User: What is the target?

Expert: It is a Tissierellia protein annotated as containing an MpsC domain, from a Na+-translocating membrane potential-generating system. The binder is a nanobody.

User: These are the starting sequences.

Target: MGNSVVGVERRVKKRIEDSFKAFMSKHFSRGPGLVKVYAIENCITIYCKNILTPLEKKLFIEDKEGELLIKSFREKLILNNEVEFLNMVNDSIDTTISSYYIDFNIKDDSLACVFILN

Nanobody: QVQLQESGGGLVQAGGSLRLSCAASGRTDSLVAMGWFRQAPGKEREFVTAIGLDIDYTNYADSVKGRFTISRDNAKNTAYLQMNSLKPEDTAVYYCAGFGIDYSNPPSEKIYWGQGTQVTVSS

Folding the sequences together gives this model.
């Protein structure tokens, strides 16, 4: 059986949490207010709340097009830093990432990432 | 980085019109939106309008809806603000803003500001 994240240790979850907070602070000028890391079998999920900067809150509130603008901006930043983004998880696990997904719920001031491991 | 060059301000009578322009130069591929803020004497800078460069997005402050129209010409890297039915309350310095990515290490979000242009609406 290959190395699985089933039963990911508390220490590994904490390392991922800290790395994600650091990434967000570095690239978005503030860290998230809440980060939760879940690991079940070959799946690591990261859920964050309170992600929007004060500027984003002021400029682009309350409509669908504004949500899309903020999403596209954040996705562009993550893609431009994709290696560092993936290493938040890769540096803490004994296997490799097969695929990942990220989406933003701007009205909820949140994001979710799912990493699928080999 | 990105530089913003504003033009089109001036003095106009109430009810009149002005058109502002903001030309972006430099690393303009880093921008996702352009817009305007304004600042009247003794007041905080406030949002006026923004337009998306790659998506179909426009947003207006309630105080200017129906009177102001933002548009863009991506070939010229320029945004335009048509201001109609101007009121003395619209008197302010208007600042062009560019919203994008600073590709320095590390890449991060950035707002680029123009120098500001005065709009004065007399009664």
């Amino acid at each position: 059986m290959g190395n699985s994240v089933v039963g990911v240790e508390r220490r590994v979850k904490k390392r991922i949490e800290d790395s994600f907070k650091a990434f967000m602070s570095k690239h978005f000028s503030r860290g998230p207010g809440l980060v939760k890391v879940y690991a079940i079998e070959n799946c690591i999920t990261i859920y964050c709340k309170n992600i929007l900067t004060p500027l984003e809150k002021k400029l682009f509130i309350e409509d669908k097009e504004g949500e899309l603008l903020i999403k596209s901006f954040r996705e562009k930043l993550i893609l431009n830093n994709e290696v560092e983004f993936l290493n938040m998880v890769n540096d803490s696990i004994d296997t490799t990432i097969s695929s990942y997904y990220i989406d933003f719920n701007i009205k909820d001031d949140s994001l979710a990432c799912v990493f699928i491991l080999n | 980085q990105v530089q913003l060059q504003e033009s089109g301000g001036g003095l106009v009578q109430a009810g009149g019109s002005l058109r502002l322009s903001c030309a972006a130069s430099g690393r303009t591929d880093s921008l996702v939106a352009m817009g305007w803020f304004r600042q009247a004497p003794g007041k905080e800078r406030e949002f006026v309008t923004a337009i998306g460069l790659d998506i179909d997005y426009t947003n207006y402050a309630d105080s200017v809806k129906g009177r102001f129209t933002i548009s863009r010409d991506n070939a010229k890297n320029t945004a335009y603000l048509q201001m109609n039915s101007l009121k003395p309350e619209d008197t302010a310095v208007y600042y062009c803003a560019g919203f994008g990515i600073d590709y320095s290490n590390p890449p991060s979000e950035k707002i680029y500001w123009g120098q500001g242009t005065q709009v004065t609406v007399s009664s």

Where is the site?

Expert: It is mostly helical, combining hydrophobic target residues such as Leu55, Leu59, Leu69, Phe73 and Leu77 with polar ones such as His27, Glu56, Asn80 and Asn81. Numbering is sequential along each chain, not by an antibody scheme. All structures, and all gains or losses of binding, are computed rather than measured. Each step mutates the template, the best design so far.

User: Imagine a version differing only by D29N+D56E. How does its affinity compare?

Expert: Predicted affinity is lower. In the template, the backbone of CDR1 Asp29 hydrogen-bonds to target Lys76, and CDR2 Asp56 grazes target Glu65. The variant has no reliable pose, so neither mutation can be singled out.

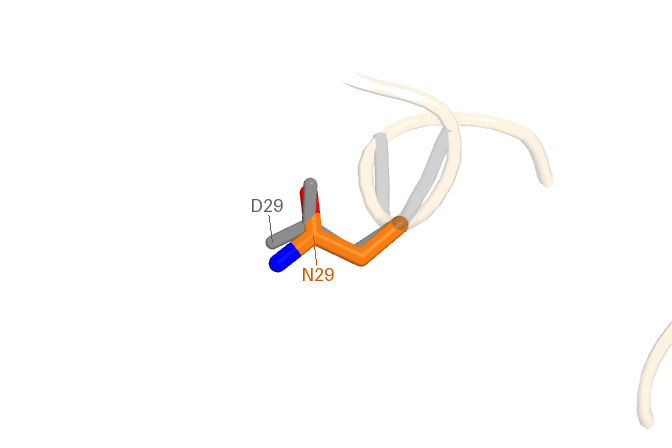
D29N overlaid on the template's pose, with the old side chain gray, the new one orange and no target residue (blue in close-ups) near enough to draw. Only one of the repeated predictions is pictured each time, with dashes for its possible hydrogen bonds; the text follows the consensus of the predictions, so the two can differ.

User: Is G100R expected to keep, gain or lose binding?

Expert: It is likely to lose a great deal. CDR3 Gly100 just brushes target Phe73, and the arginine variant cannot be placed confidently. A long, charged side chain may not fit beside that ring.

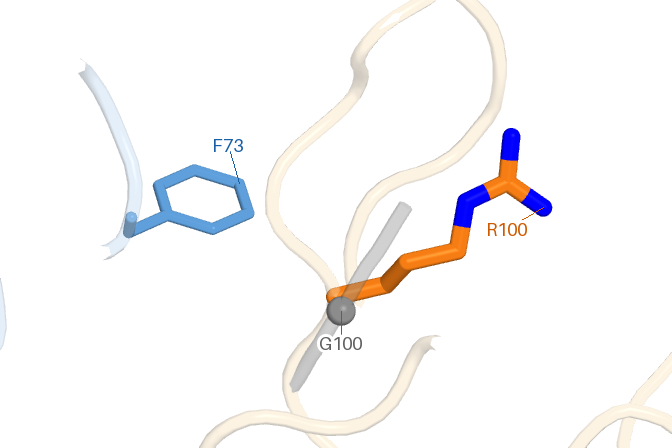
G100R overlaid on the template's pose, with target Phe73.

User: What's the verdict on Y57F+G100M?

Expert: Unfavorable: weaker predicted binding. CDR2 Tyr57 rests against target Glu65, Gly66 and Leu69. The pair removes its hydroxyl and adds bulk near target Phe73. Either could hurt, and no dependable pose emerges.

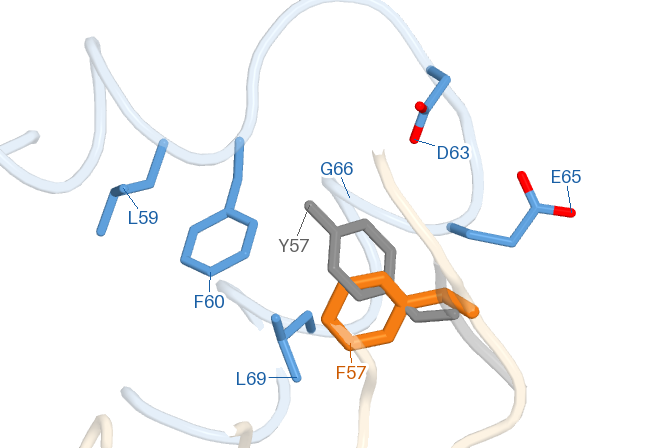
Y57F overlaid on the template's pose, with target Leu59, Phe60, Asp63, Glu65, Gly66 and Leu69.

User: How does affinity compare with E109M?

Expert: Predicted affinity is higher, and this becomes the template. CDR3 Glu109 hydrogen-bonds to target Thr53 and touches Phe73, but sits near the like charge of target Glu56. Methionine gives up that bond, packs against target Phe28, Glu56 and Phe73, and forms a backbone-to-backbone hydrogen bond with target His27. Relieving repulsion while filling a hydrophobic spot probably explains the gain.

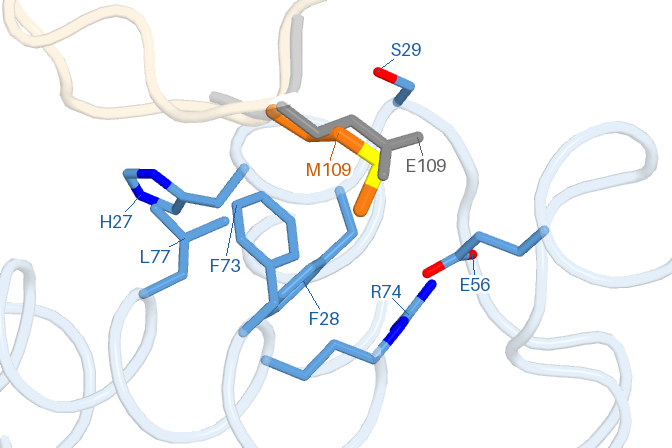
E109M with target His27, Phe28, Ser29, Glu56, Phe73, Arg74 and Leu77.

User: Does N59Q keep, gain or lose binding?

Expert: It is likely to lose binding. CDR2 Asn59 hydrogen-bonds to the backbone of target Leu59, and the longer glutamine does too, so the contacts don't explain the loss.

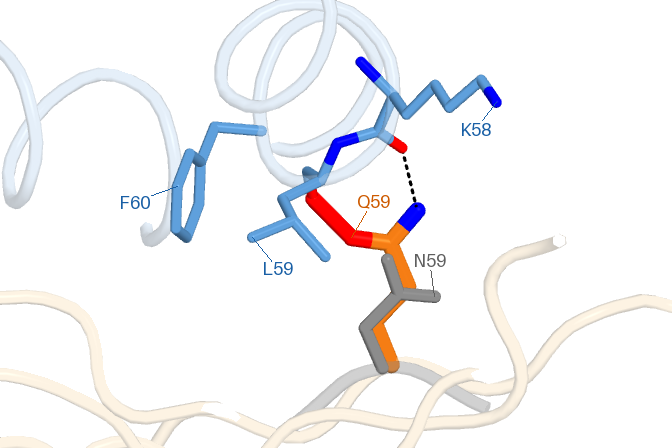
N59Q with target Lys58, Leu59 and Phe60.

User: And the verdict on N59Y?

Expert: Unfavorable, with weaker binding expected. Tyrosine replaces the small amide that bonds to target Leu59, and the pose becomes uncertain. This position may favor a short side chain.

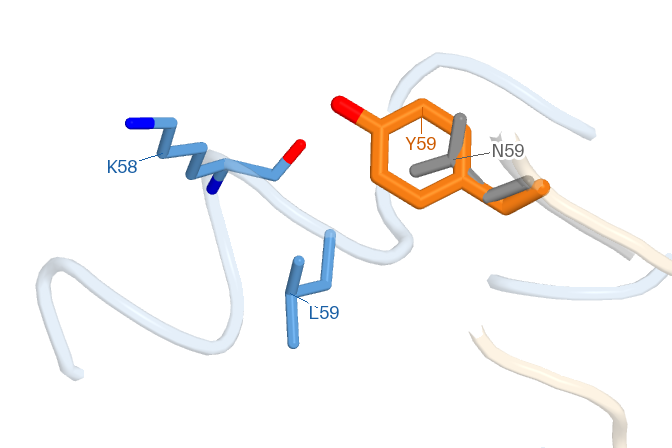
N59Y overlaid on the template's pose, with target Lys58 and Leu59.

User: Suppose the only mutation is I55F. What happens to affinity?

Expert: It is predicted to fall. CDR2 Ile55 leans on target Leu69, while phenylalanine also reaches Leu68 and Ser72. The wider contact brings no benefit, perhaps because a rigid ring fits this helix surface less well.

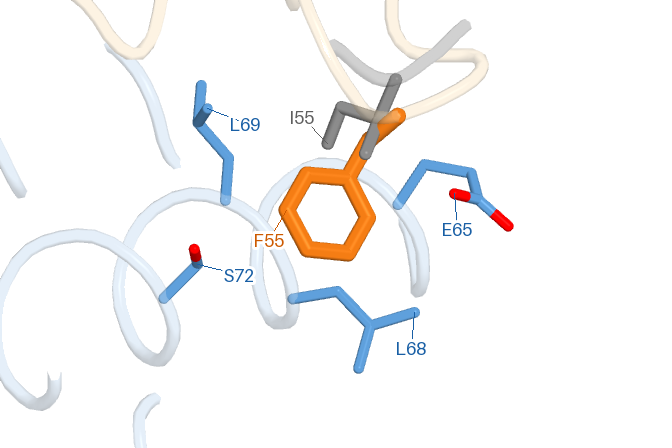
I55F with target Glu65, Leu68, Leu69 and Ser72.

User: Would G52Y+P106T keep, gain or lose binding?

Expert: A loss is likely. In CDR2, Gly52 hardly meets target Leu69, whereas tyrosine packs against it and hydrogen-bonds to the target's Leu59 backbone. In CDR3, Pro106 contacts target Lys26 and His27, and threonine keeps only Lys26. Binder Pro107 gains contact with target Asn80, but binder Phe47 and Tyr57 lose their hold on target Leu59. The new tyrosine may displace useful neighbors, though neither mutation is isolated.

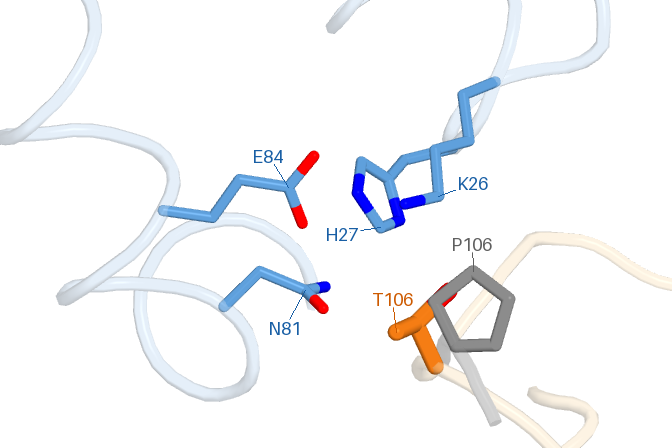
P106T with target Lys26, His27, Asn81 and Glu84.

User: What's the verdict on P106G?

Expert: Favorable: stronger predicted binding, so it joins E109M in the template. Glycine gives up proline's packing against target Lys26 and His27, only skimming His27 and Asn81. However, binder Pro107 now contacts target Asn80, and binder Met109 reaches target Leu77. A more flexible backbone plausibly lets the loop settle closer.

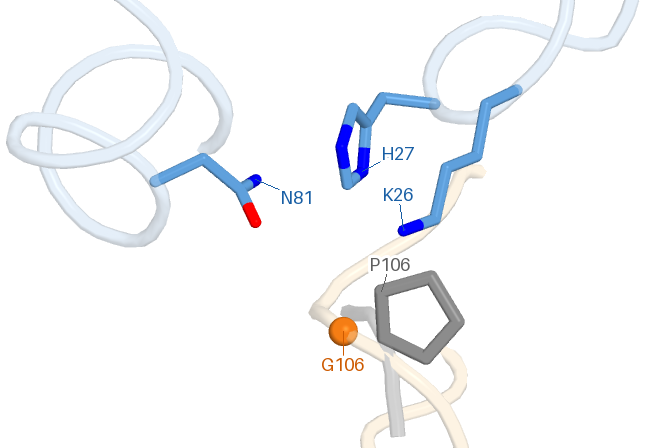
P106G with target Lys26, His27 and Asn81.

User: How does a version with I55M+G100E compare?

Expert: Its predicted affinity is far lower. The pair replaces the isoleucine on target Leu69 and puts a charge beside target Phe73, leaving no trustworthy pose. Blame can't be divided, but every variant so far that replaces binder Gly100 fares worse.

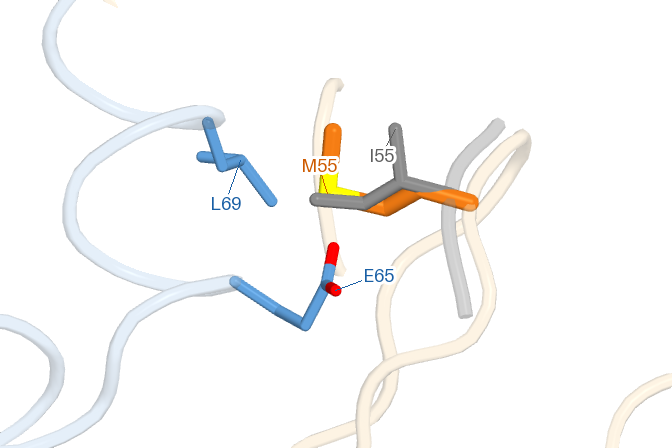
I55M overlaid on the template's pose, with target Glu65 and Leu69.

User: Is I101K expected to keep, gain or lose binding?

Expert: It is expected to lose heavily. CDR3 Ile101 nestles against target Phe73, Lys76 and Leu77. The lysine variant has no reliable pose, but a positive charge would plausibly suit neither the hydrophobic patch nor the target's own lysine.

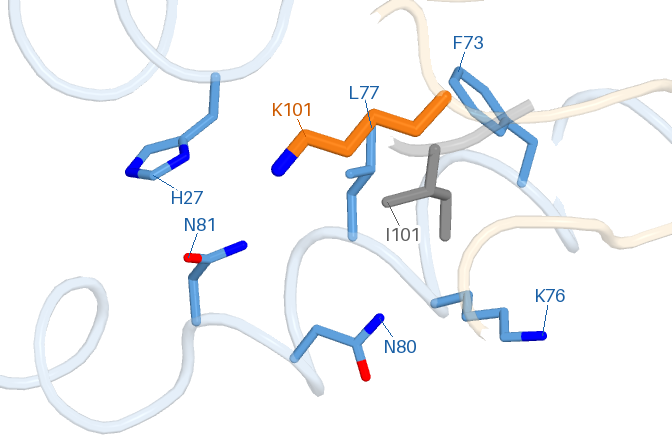
I101K overlaid on the template's pose, with target His27, Phe73, Lys76, Leu77, Asn80 and Asn81.

User: What's the verdict on I101P+Y103N?

Expert: Strongly unfavorable: much weaker predicted binding, with an uncertain pose. Proline replaces the same well-packed isoleucine and restricts the backbone, while binder Tyr103 has only glancing contact with target Lys76 and Asn80. That makes I101P the likelier cause, without proving it.

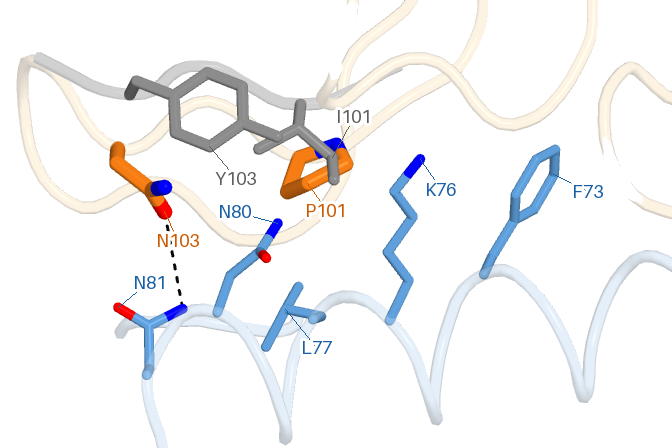
I101P+Y103N with target Phe73, Lys76, Leu77, Asn80 and Asn81.

User: Imagine P107N alone. How does affinity compare?

Expert: It is predicted to be lower. Binder Pro107 packs against target Asn80 and Asn81, with backbone hydrogen bonds to target His27 and Asn81. Asparagine keeps the Asn81 bond and Asn80 packing and adds a bond to the Asn80 backbone, while binder Gly106 takes over the His27 bond. But binder Phe99 loses contact with target Ile70 and Phe73, which may outweigh the local gain.

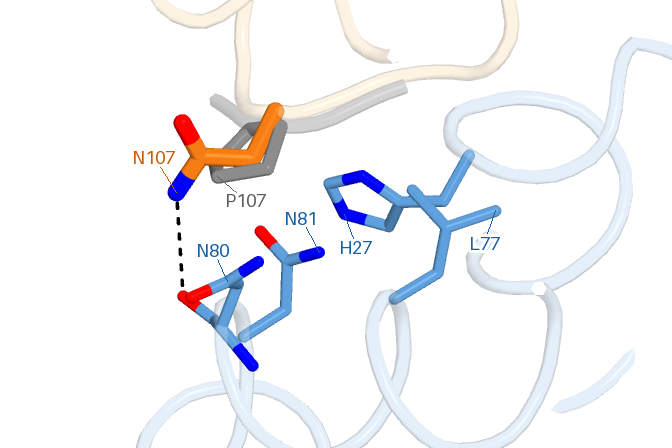
P107N with target His27, Leu77, Asn80 and Asn81.

User: Does I111A keep, gain or lose binding?

Expert: It is likely to keep it, and the template stays as it is. CDR3 Ile111 packs against target Leu55, which alanine scarcely reaches, so this contact seems to contribute little.

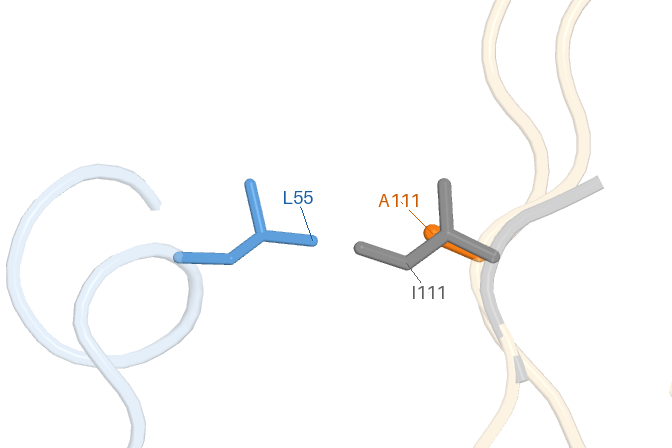
I111A with target Leu55.

User: And the verdict on N59Y+N105Q?

Expert: Unfavorable, with weaker binding predicted. Binder Tyr59 trades the hydrogen bond to target Leu59 for packing against target Asp63, and binder Phe99 slips off target Ile70. CDR3 position 105 only grazes target Lys26 either way. The result resembles N59Y alone in the earlier step.

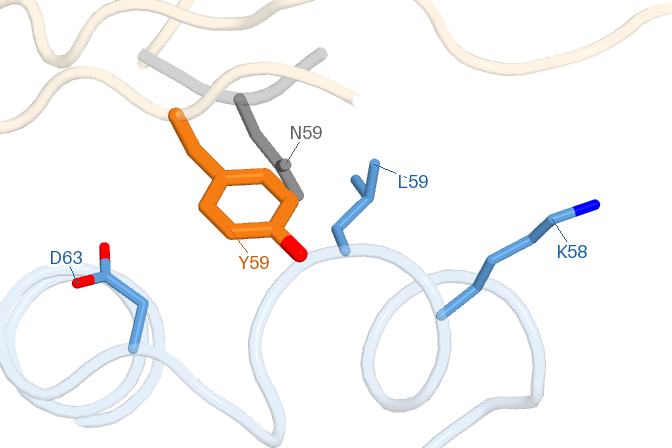
N59Y with target Lys58, Leu59 and Asp63.

User: How does affinity compare with F99L+P107N?

Expert: Predicted affinity is higher, and both mutations enter the template. CDR3 Leu99 keeps phenylalanine's contacts with target Phe60 and Phe73 but not Ile70. Binder Asn107 retains proline's backbone bonds to target His27 and Asn81, and swaps its packing for a bond to the target's Asn80 backbone. Binder Gly106 also bonds to His27, and binder Ile55 reaches target Leu68. Since P107N alone fares worse on the same template, F99L makes the difference, either itself or in combination. The smaller leucine may let both ends of this stretch sit well together.

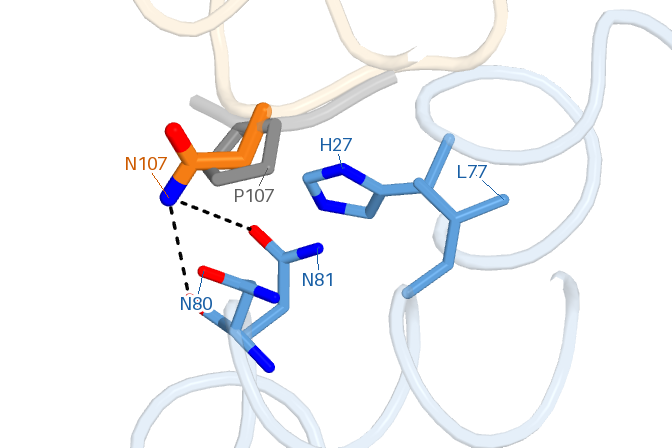
P107N with target His27, Leu77, Asn80 and Asn81.

User: Is N107L expected to keep, gain or lose binding?

Expert: A large loss is likely. Leucine packs against target Asn80 and Asn81 and keeps the backbone bond to Asn81, but the bonds to target His27 and Asn80 disappear. Binder Met109 also leaves target Leu77. Hydrophobic bulk seems a poor substitute for hydrogen bonding at this polar edge.

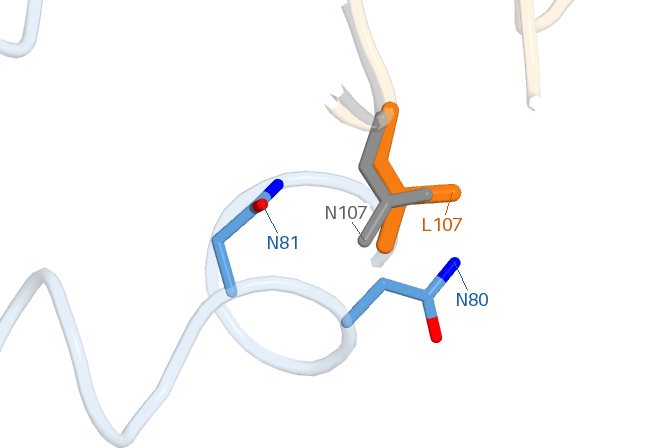
N107L with target Asn80 and Asn81.

User: What's the verdict on N59R+I101Q?

Expert: Strongly unfavorable: much weaker predicted binding. Binder Arg59 exchanges the bond to target Leu59 for one to the Lys58 backbone and a salt bridge with target Glu62. Binder Gln101 stays on target Phe73 and Leu77, loses Lys76 and bonds to Asn80. Binder Phe37, Gly106 and Ser108 gain contacts, but binder Asn107 loses its backbone bonds to target His27 and Asn81. The new polar contacts apparently don't compensate, and either mutation could be responsible.

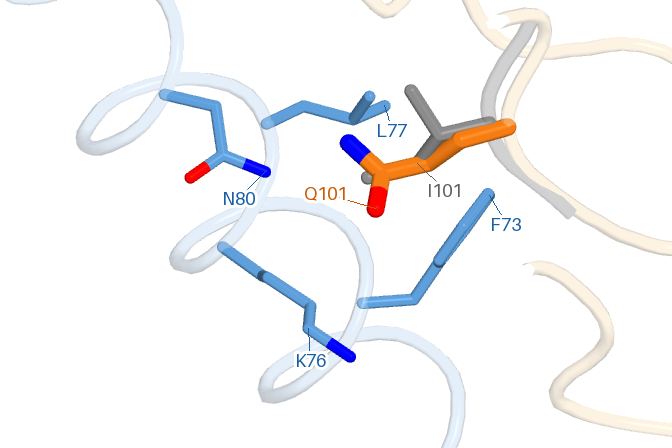
I101Q with target Phe73, Lys76, Leu77 and Asn80.

User: Which design is best overall?

Expert: The one carrying F99L+P106G+P107N+E109M, all in CDR3. It is predicted to bind far better than the start, with a confidently modelled interface.

Its sequence is: QVQLQESGGGLVQAGGSLRLSCAASGRTDSLVAMGWFRQAPGKEREFVTAIGLDIDYTNYADSVKGRFTISRDNAKNTAYLQMNSLKPEDTAVYYCAGLGIDYSNGNSMKIYWGQGTQVTVSS

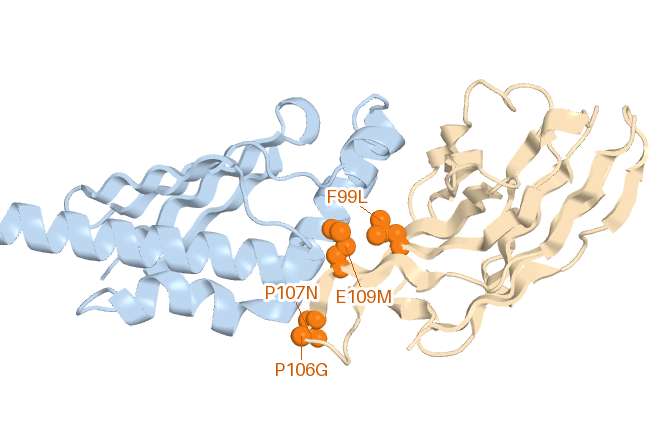
The final complex, with the target pale blue, the binder pale orange and the side chains that differ from the start as orange spheres.

User: So what does this target want from a binder?

Expert: The predictions favor uncharged, hydrophobic side chains around target Phe73: binder Leu99, Ile101 and Met109, the latter two also reaching target Leu77. At the polar edge formed by target His27, Asn80 and Asn81, they favor a flexible Gly106 and a hydrogen-bonding Asn107, the asparagine only when paired with Leu99. In CDR2, they favor keeping Ile55 against target Leu68 and Leu69, with Tyr57 and the short Asn59 bonding to the target's Leu59 backbone. Binder position 111 tolerates a smaller side chain.

They disfavor an acidic residue near target Glu56, charge at binder position 101, leucine at 107, and larger side chains at 55, 59 or 100. Extra contacts are not enough if they unsettle the packing and backbone hydrogen bonds already in place.